# Side-chain changes in a minibinder against an HPF/RaiA family protein

The target was an HPF/RaiA family ribosome-associated protein from a Planctomycetota bacterium.

Target sequence: MQITIHGHLVPIPASLAQYARHRLSQALGKHAHHISRVTLRLVQTVQNRIPHWVCVLDLGRSGTVIVRSTIDERLAACAEIADRAAASVAHRLYRPAAPSGRVHSTIQPPQHVRTIT

Starting binder sequence: MSKREREALRVMLTIYRDRVAEEAEPDEDVIVITPEEQAEASEEFRRIISRMPDETIDSILERYASGLYDQDEIWEEFERANQ

Folding the sequences together gives this model.
């Protein structure tokens, strides 16, 4: 299980990154063989000054789980992310098939048509 | 499908997951990409990659392997190949 921690527009102190890595490893450790990669990002947009955490968990054949948190306090946000990620991953592992086989992805390669021919 | 094309598919699926995360509403705490949705995206990317010039595939792989990539630039190049 590879864990990558990255800040975008918001610096992440080394101590915070180390705490987040520890919490993710602790919470996800028993699922580690089902998780290929964990990416944790701290994101702040120009429009919204409140930063938020985004955690992407690649479960291979079980799909992908993405967990977010907008808690202001950074240690609490990391703890919530780790706990929510562990719960969500466990839920996916107990239910390997989607409840609806007709779930259609709305995400597809962009379709850009230039109006100048 | 060549080894080069399989690697490009892996890169595009990684970028796809990152874009789903970035496009989600701020109040969405958990987002799941089901195996079915991931398979559908994978199949579409395979079709697009099969039409790509080798030069375009190599460009994507080089930028991704460098670790200094802008996912929007890679996605836009992928979009152009879908035209």
């Amino acid at each position: 299980m590879q864990i990558t921690i990255h800040g975008h527009l918001v610096p992440i102190p080394a101590s915070l990154a180390q705490y987040a890595r520890h919490r993710l490893s602790q919470a996800l450790g028993k699922h580690a063989h089902h998780i290929s990669r964990v990416t944790l990002r701290l994101v702040q947009t120009v429009q919204n000054r409140i930063p938020h955490w985004v955690c992407v968990l690649d479960l291979g054949r079980s799909g992908t789980v993405i967990v977010r948190s907008t808690i202001d306090e950074r240690l609490a946000a990391c703890a919530e992310i780790a706990d929510r990620a562990a719960a969500s991953v466990a839920h996916r592992l107990y239910r390997p098939a989607a409840p609806s086989g007709r779930v259609h992805s709305t995400i597809q390669p962009p379709q850009h048509v230039r109006t100048i021919t | 499908m060549s080894k080069r094309e399989r690697e490009a598919l892996r890169v595009m699926l990684t970028i796809y997951r990152d874009r789903v995360a970035e496009e989600a509403e701020p109040d969405e705490d958990v987002i799941v990409i089901t195996p079915e949705e991931q398979a559908e995206a994978s199949e579409e990317f395979r079709r697009i990659i099969s039409r790509m010039p080798d030069e375009t595939i190599d460009s994507i792989l080089e930028r991704y392997a460098s670790g200094l990539y802008d996912q929007d630039e890679i996605w836009e190049e992928f979009e152009r190949a879908n035209q």

All structures and changes in binding described here were predicted, not measured.

## Q38R

Gln38, in the binder's second helix, hydrogen-bonded to the target's Thr64 and the backbone of its Gly60. For predicted binding, Q38R was harmful, and the starting design remained the baseline. The mutant could not be placed reliably on the target. A longer, charged side chain may have fitted this polar site poorly.

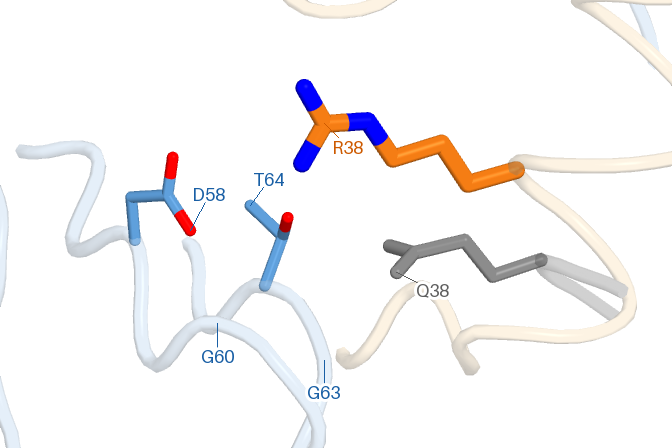
Q38R is shown with target Asp58, Gly60, Gly63 and Thr64, the old side chain in gray, the new one in orange and the target's residues in blue. Only one of the repeated predictions is pictured each time, with dashes for its possible hydrogen bonds; the text counts only contacts that most of the models share.

## P26V

Pro26, in the loop after the binder's first helix, only grazed the target's Arg68. The predicted consequence of P26V was weakened binding. Valine made equally little contact, but the binder shifted and its Glu37 left the target's Val103. Proline restricts the backbone, so it may have helped by shaping the loop.

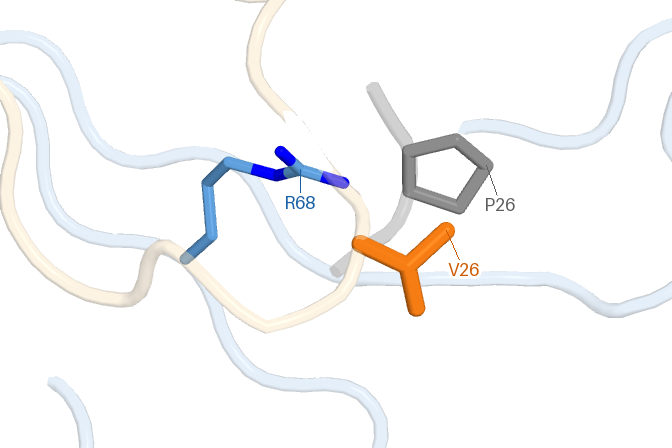
P26V is shown with target Arg68.

## R17H/E44D

Arg17, in the binder's first helix, lay against the target's Val56 and Thr64, with a hydrogen bond to Thr64 and a salt bridge to Asp58. Binder Glu44, in the second helix, had no lasting contact. R17H/E44D boosted predicted binding and became the baseline.

His17 rested on the target's Val56 and Ile66, while Asp44 stayed free. As the binder repositioned, its Thr14 and Val30 reached the target's Arg41 and Ser88, respectively, though its Gln38 lost the bond to Thr64. A compact ring plausibly suited the hydrophobic strand surface better than arginine, but neither change was tested alone.

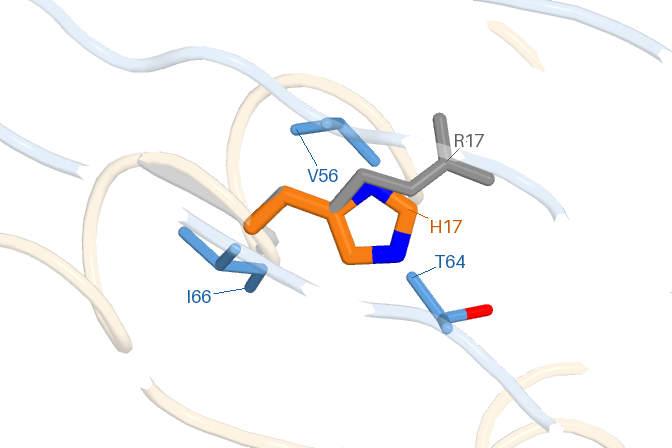
R17H is shown with target Val56, Thr64 and Ile66, with the old binder laid onto the new pose.

## E22Y/D70E

Binder Glu22, in the first helix, brushed the target's Asn48 and Arg68, and binder Asp70, in a loop, brushed its Val46. For modelled binding, E22Y/D70E was inconsequential and was not kept. The pose moved and Glu70 settled against Val46, but Tyr22 only skimmed the target's Asn48, His52 and Arg68, probably burying little surface.

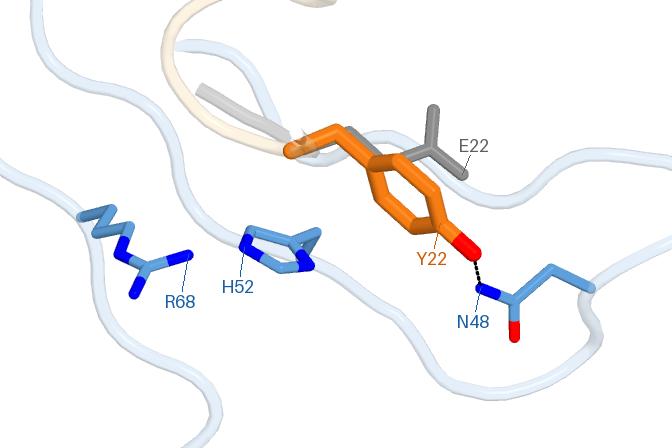
E22Y is shown with target Asn48, His52 and Arg68.

## D72F

Asp72, in the binder's fourth helix, made marginal contact with the target's Gln47. The computed consequence of D72F was preserved binding, so the baseline stood. Phenylalanine lay against the target's Thr45 and Pro110, loop residues that may have been too mobile or exposed to reward a hydrophobic partner.

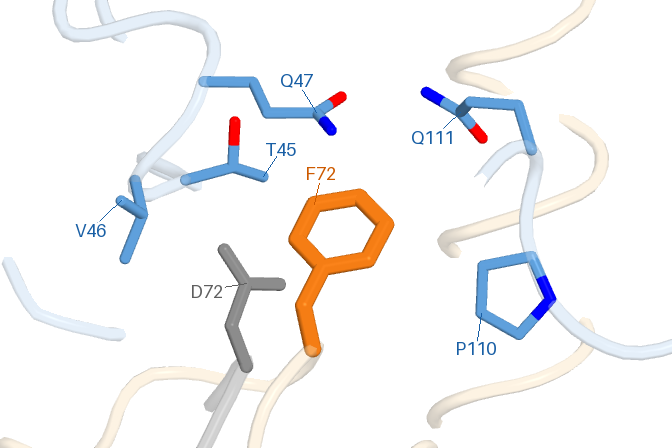
D72F is shown with target Thr45, Gln47 and Pro110.

## E22W

Binder Glu22 still lay at the fringe of the target's Asn48 and Arg68. In this binder, E22W did not appreciably alter predicted binding and was set aside. Tryptophan leaned on the target's His52, but binder Ala24 lost a backbone hydrogen bond to Arg68 and binder Val30 left Ser88. Gains and losses may have cancelled.

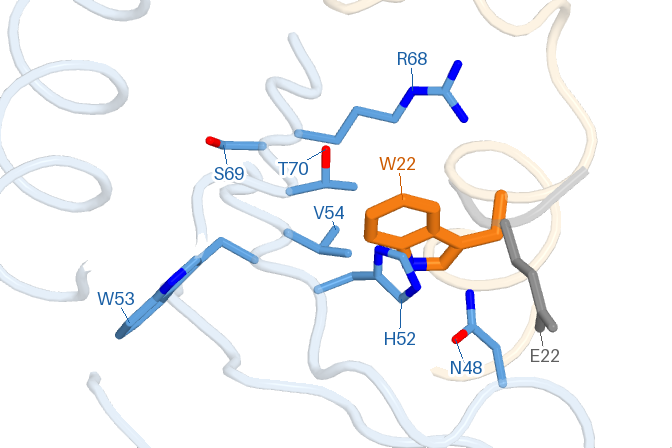
E22W is shown with target Asn48, His52, Val54 and Arg68.

## A24W/G67L

Both binder positions were in loops. Ala24 made a backbone hydrogen bond to the target's Arg68, and Gly67 lightly touched its His8 and Leu9. For predicted binding, A24W/G67L was harmful.

Trp24 lay against Arg68 without the hydrogen bond, and Leu67 only grazed Leu9. In the shifted complex, binder Asp72 bonded to the target's Gln47, but binder Val30 left its Arg84. Either the added bulk or the loss of glycine's flexibility could have been responsible.

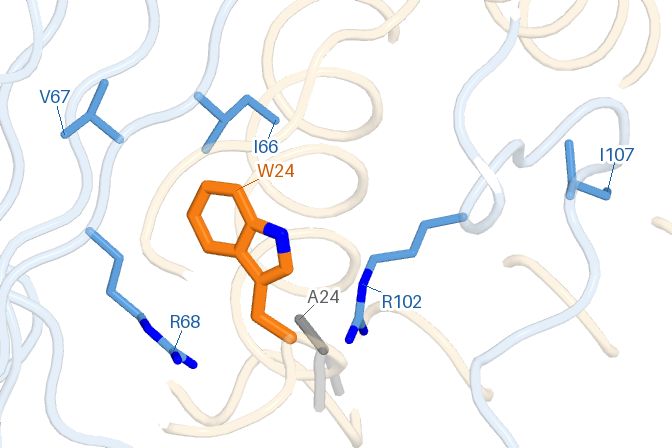
A24W is shown with target Ile66, Arg68, Arg102 and Ile107.

## R47L/R51M

Neither Arg47 nor Arg51, in the binder's second helix, touched the target consistently. The expected consequence of R47L/R51M was preserved binding, and the pair was not adopted. Leu47 remained free, Met51 reached the target's Ile116, and binder Phe45 met its Pro109. These contacts near the chain's end probably offered little, and binder Arg10 also approached the like-charged target Arg37.

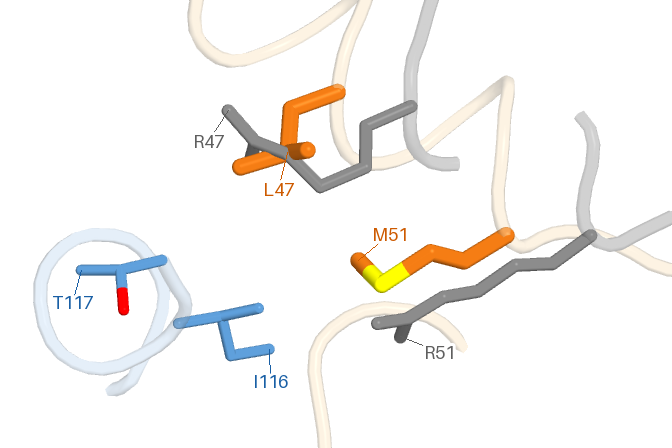
R47L/R51M is shown with target Ile116 and Thr117.

## V30T

Val30, in the binder's strand, rested against Arg84 and Ser88 on a target helix. V30T left modelled binding about the same, and valine was retained. Threonine replaced that packing with a hydrogen bond to Ser88. The two side chains share a branched shape that favors strands, which may explain the even exchange.

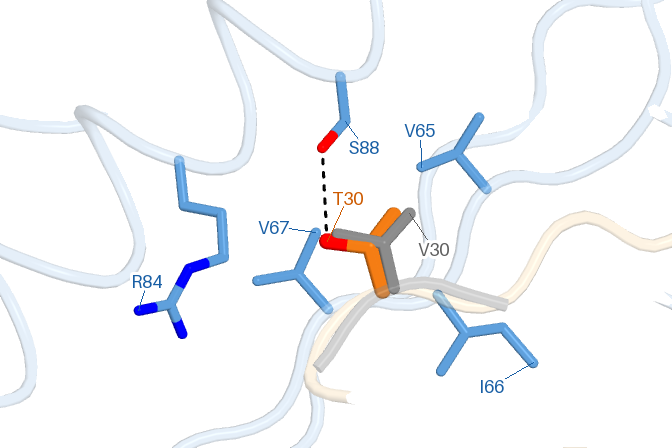
V30T is shown with target Arg84 and Ser88.

## E23D

Glu23, in the binder's first helix, had only glancing contact with the target's Ile107. For predicted binding, E23D was inconsequential and was not carried forward. The shorter aspartate made no steady contact, suggesting that the original touch had contributed little.

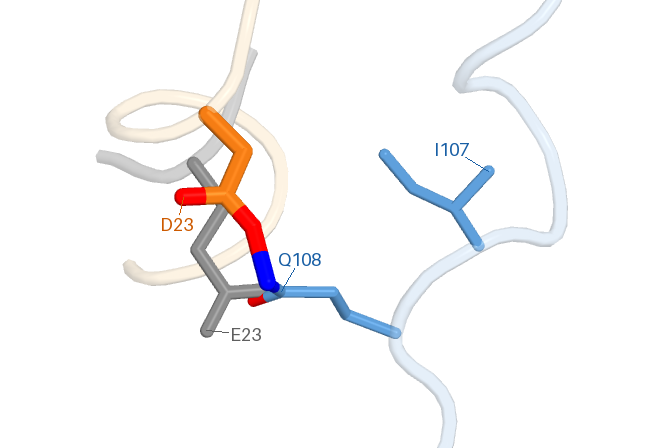
E23D is shown with target Ile107 and Gln108.

## Y16W

Tyr16, in the binder's first helix, had no persistent partner on the target. The predicted consequence of Y16W was strengthened binding, and this mutant became the baseline.

Trp16 lay against the target's Ser105 and Thr106 and hydrogen-bonded to the Ser105 backbone. Binder Val20 and Glu23 also engaged Ser105, and binder Gln71 bonded to the target's Arg41. The larger ring, with its NH donor, probably reached a stretch of the target's tail that tyrosine could not hold.

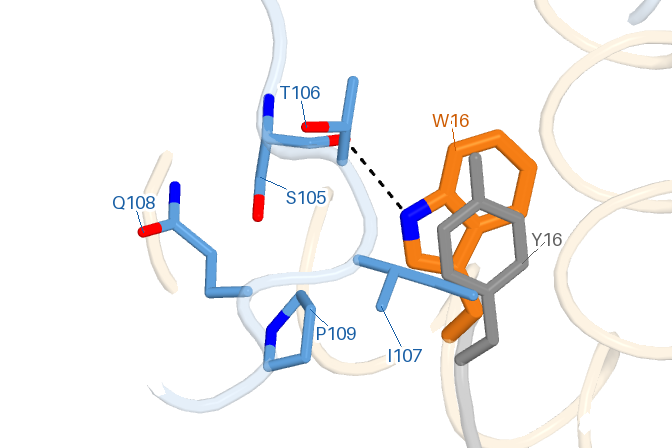
Y16W is shown with target Ser105, Thr106 and Ile107.

## A21H/F45P

Binder Ala21, in the first helix, sat against the target's Val54 and made a backbone hydrogen bond to its Arg68. Binder Phe45, in the second helix, touched the target's Ile107. A21H/F45P reduced computed binding.

His21 kept alanine's contacts and added the target's His52, whereas Pro45 lost Ile107. Despite gains elsewhere, binder Asp18 left the target's Arg41, and binder Val20 left Ile66 and Ser105. Histidine may have crowded the interface, or proline may have distorted its helix.

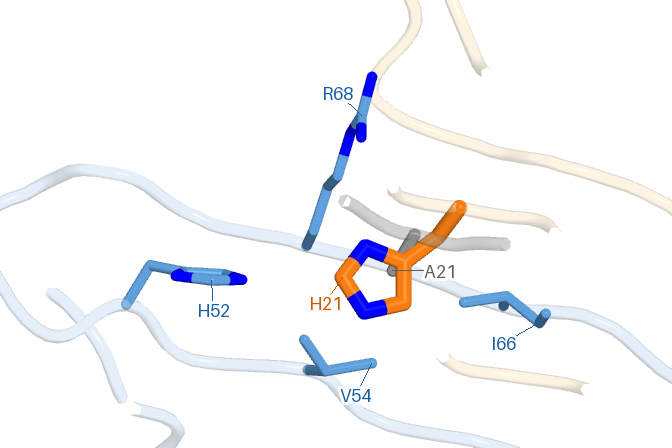
A21H is shown with target His52, Val54, Ile66 and Arg68.

## I31W

Ile31, in the binder's strand, paired backbone to backbone with the target's Ile66 and nestled against its side chain. For predicted binding, I31W was harmful. Tryptophan kept both interactions and reached the target's Val103, but binder Val20 and Glu23 lost hold of Ser105. The large ring may have displaced the target's tail.

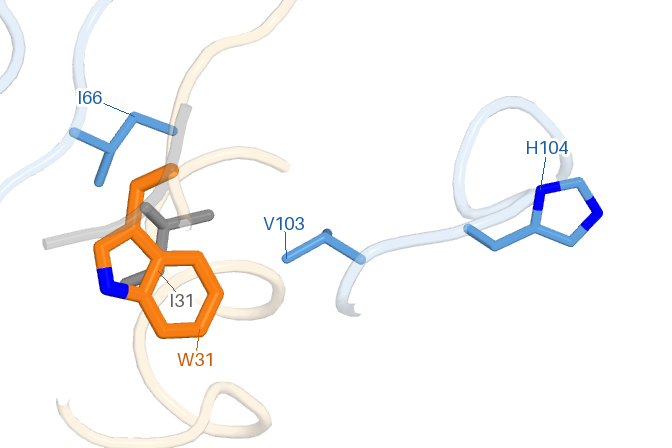
I31W is shown with target Ile66, Val103 and His104.

## H17G

Binder His17 covered Val56 and Ile66 on the target's strands. The predicted consequence of H17G was greatly weakened binding, and no dependable bound arrangement emerged. Glycine offers no side chain to cover this patch and also destabilizes helices, so both effects may have contributed.

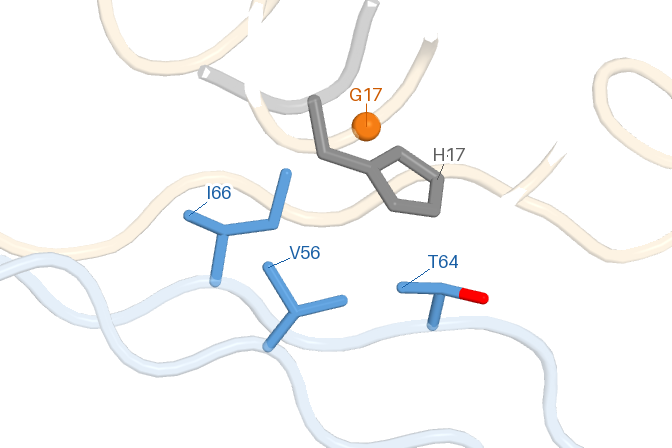
H17G is shown with target Val56, Thr64 and Ile66.

## A21L/I31W

Binder Ala21 touched the target's Val54 and bonded through its backbone to Arg68, while binder Ile31 paired with and lay against Ile66. Together, A21L/I31W sharply reduced predicted binding.

Leu21 contacted Val54 and Ile66 but lost the Arg68 bond, and Trp31 kept only its backbone pairing. The binder moved, separating its Asp18 from the target's Arg41 and its Val20 from Ile66 and Ser105. The loss exceeded that of I31W alone, implicating leucine, at least in this combination. Both enlarged side chains may have competed for room around Ile66.

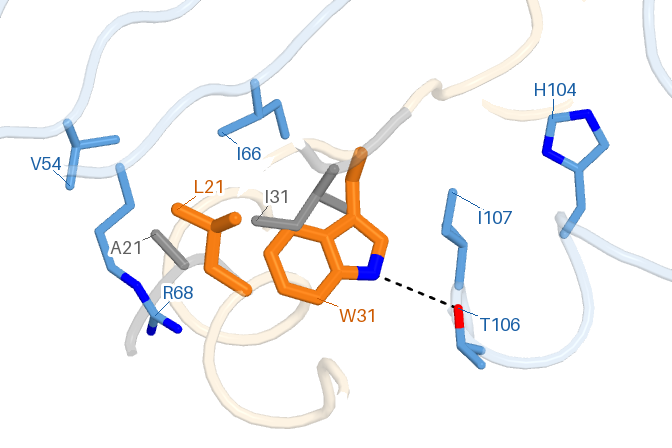
A21L/I31W is shown with target Val54, Ile66 and Arg68.

## Q38L/D72N

In this baseline, binder Gln38 only brushed the target's Thr64, and binder Asp72 its Gln47. For modelled binding, Q38L/D72N was harmful. Both replacements made the same faint contacts, while binder Asp18 left the target's Arg41 and binder Val20 left Ser105. The contacts at the changed positions did not explain the loss.

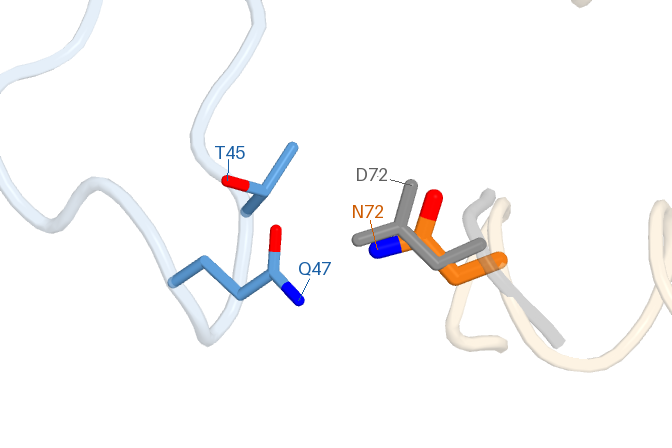
D72N is shown with target Thr45 and Gln47.

## E22L

Binder Glu22 made only light contact with the target's Thr45, Asn48 and Arg68. The predicted consequence of E22L was strengthened binding, and the mutant became the baseline.

Leu22 settled on the target's His52, and binder Ala21 and Ala24 closed against Arg68, although the bonds from binder Glu23 to Ser105 and Gln71 to Arg41 disappeared, as did Val20's contact with Ser105. Tryptophan had also reached His52 without a predicted benefit, so leucine's smaller size may have mattered by letting its neighbors approach Arg68. The aromatic replacements, however, were tested before Y16W was present.

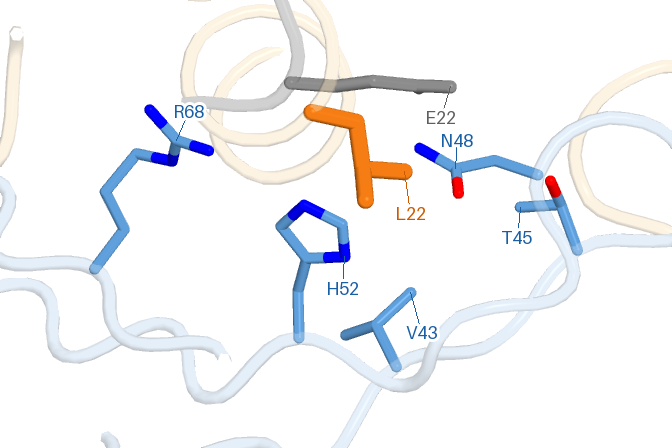
E22L is shown with target Thr45, Asn48, His52 and Arg68.

## I33E

Ile33, in the binder's strand, paired with the backbone of the target's Thr64 and rested on its Ile66. In this binder, I33E reduced predicted binding and was not kept. Glutamate preserved the pairing but lost Ile66, as did the side chains of binder Val20 and Ile31. Introducing a charge probably disrupted this shared hydrophobic cluster.

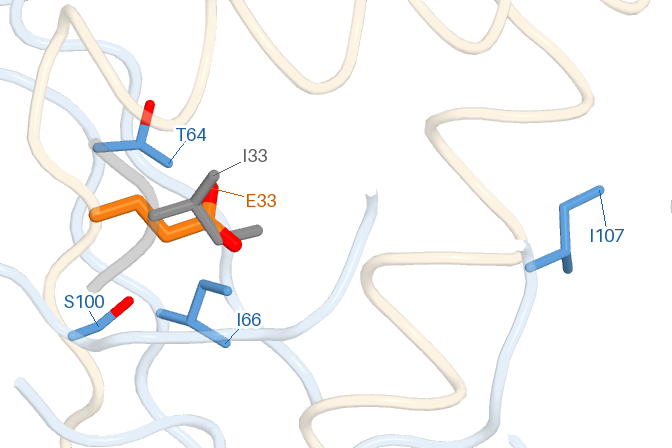
I33E is shown with target Thr64 and Ile66.

## The final design

The best design carried Y16W/R17H/E22L/E44D. It was predicted to bind far better than the starting design, and its interface was modelled with confidence.

Final binder sequence: MSKREREALRVMLTIWHDRVALEAEPDEDVIVITPEEQAEASEDFRRIISRMPDETIDSILERYASGLYDQDEIWEEFERANQ

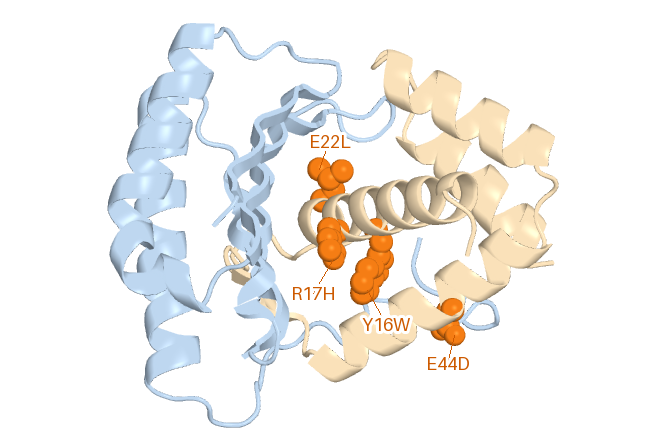
The whole final complex is shown with the target in pale blue, the binder in pale orange and the side chains that differ from the start as orange spheres.

## What the predictions favored for this target

The predictions favored a binder that paired its backbone, at positions 29, 31 and 33, with the target's Arg68, Ile66 and Thr64, and laid a helix across the neighboring strand surface. The target's Ile66 was central, surrounded by binder His17, Val20, Ile31 and Ile33. Isoleucine suited binder positions 31 and 33, and a compact ring at 17 covered the target's Val56 as well.

Along the binder's first helix, the preferred side chains were tryptophan at 16, finally resting on the target's Ile107, a small alanine at 21 against Val54 and Arg68, and leucine at 22 against His52. Binder Asp18 and Asp29 formed salt bridges with the target's Arg41 and Arg84, respectively, though neither was varied. Binder position 30 accepted valine or threonine.

The changes to avoid in the binder were glycine at 17, tryptophan at 31, glutamate at 33, arginine at 38 and valine in place of Pro26. Larger residues at 21 and 24 also fared poorly, but only paired changes tested them. Extra hydrophobic contacts from binder positions 51 and 72 to the target's outlying loops and tail brought no predicted gain.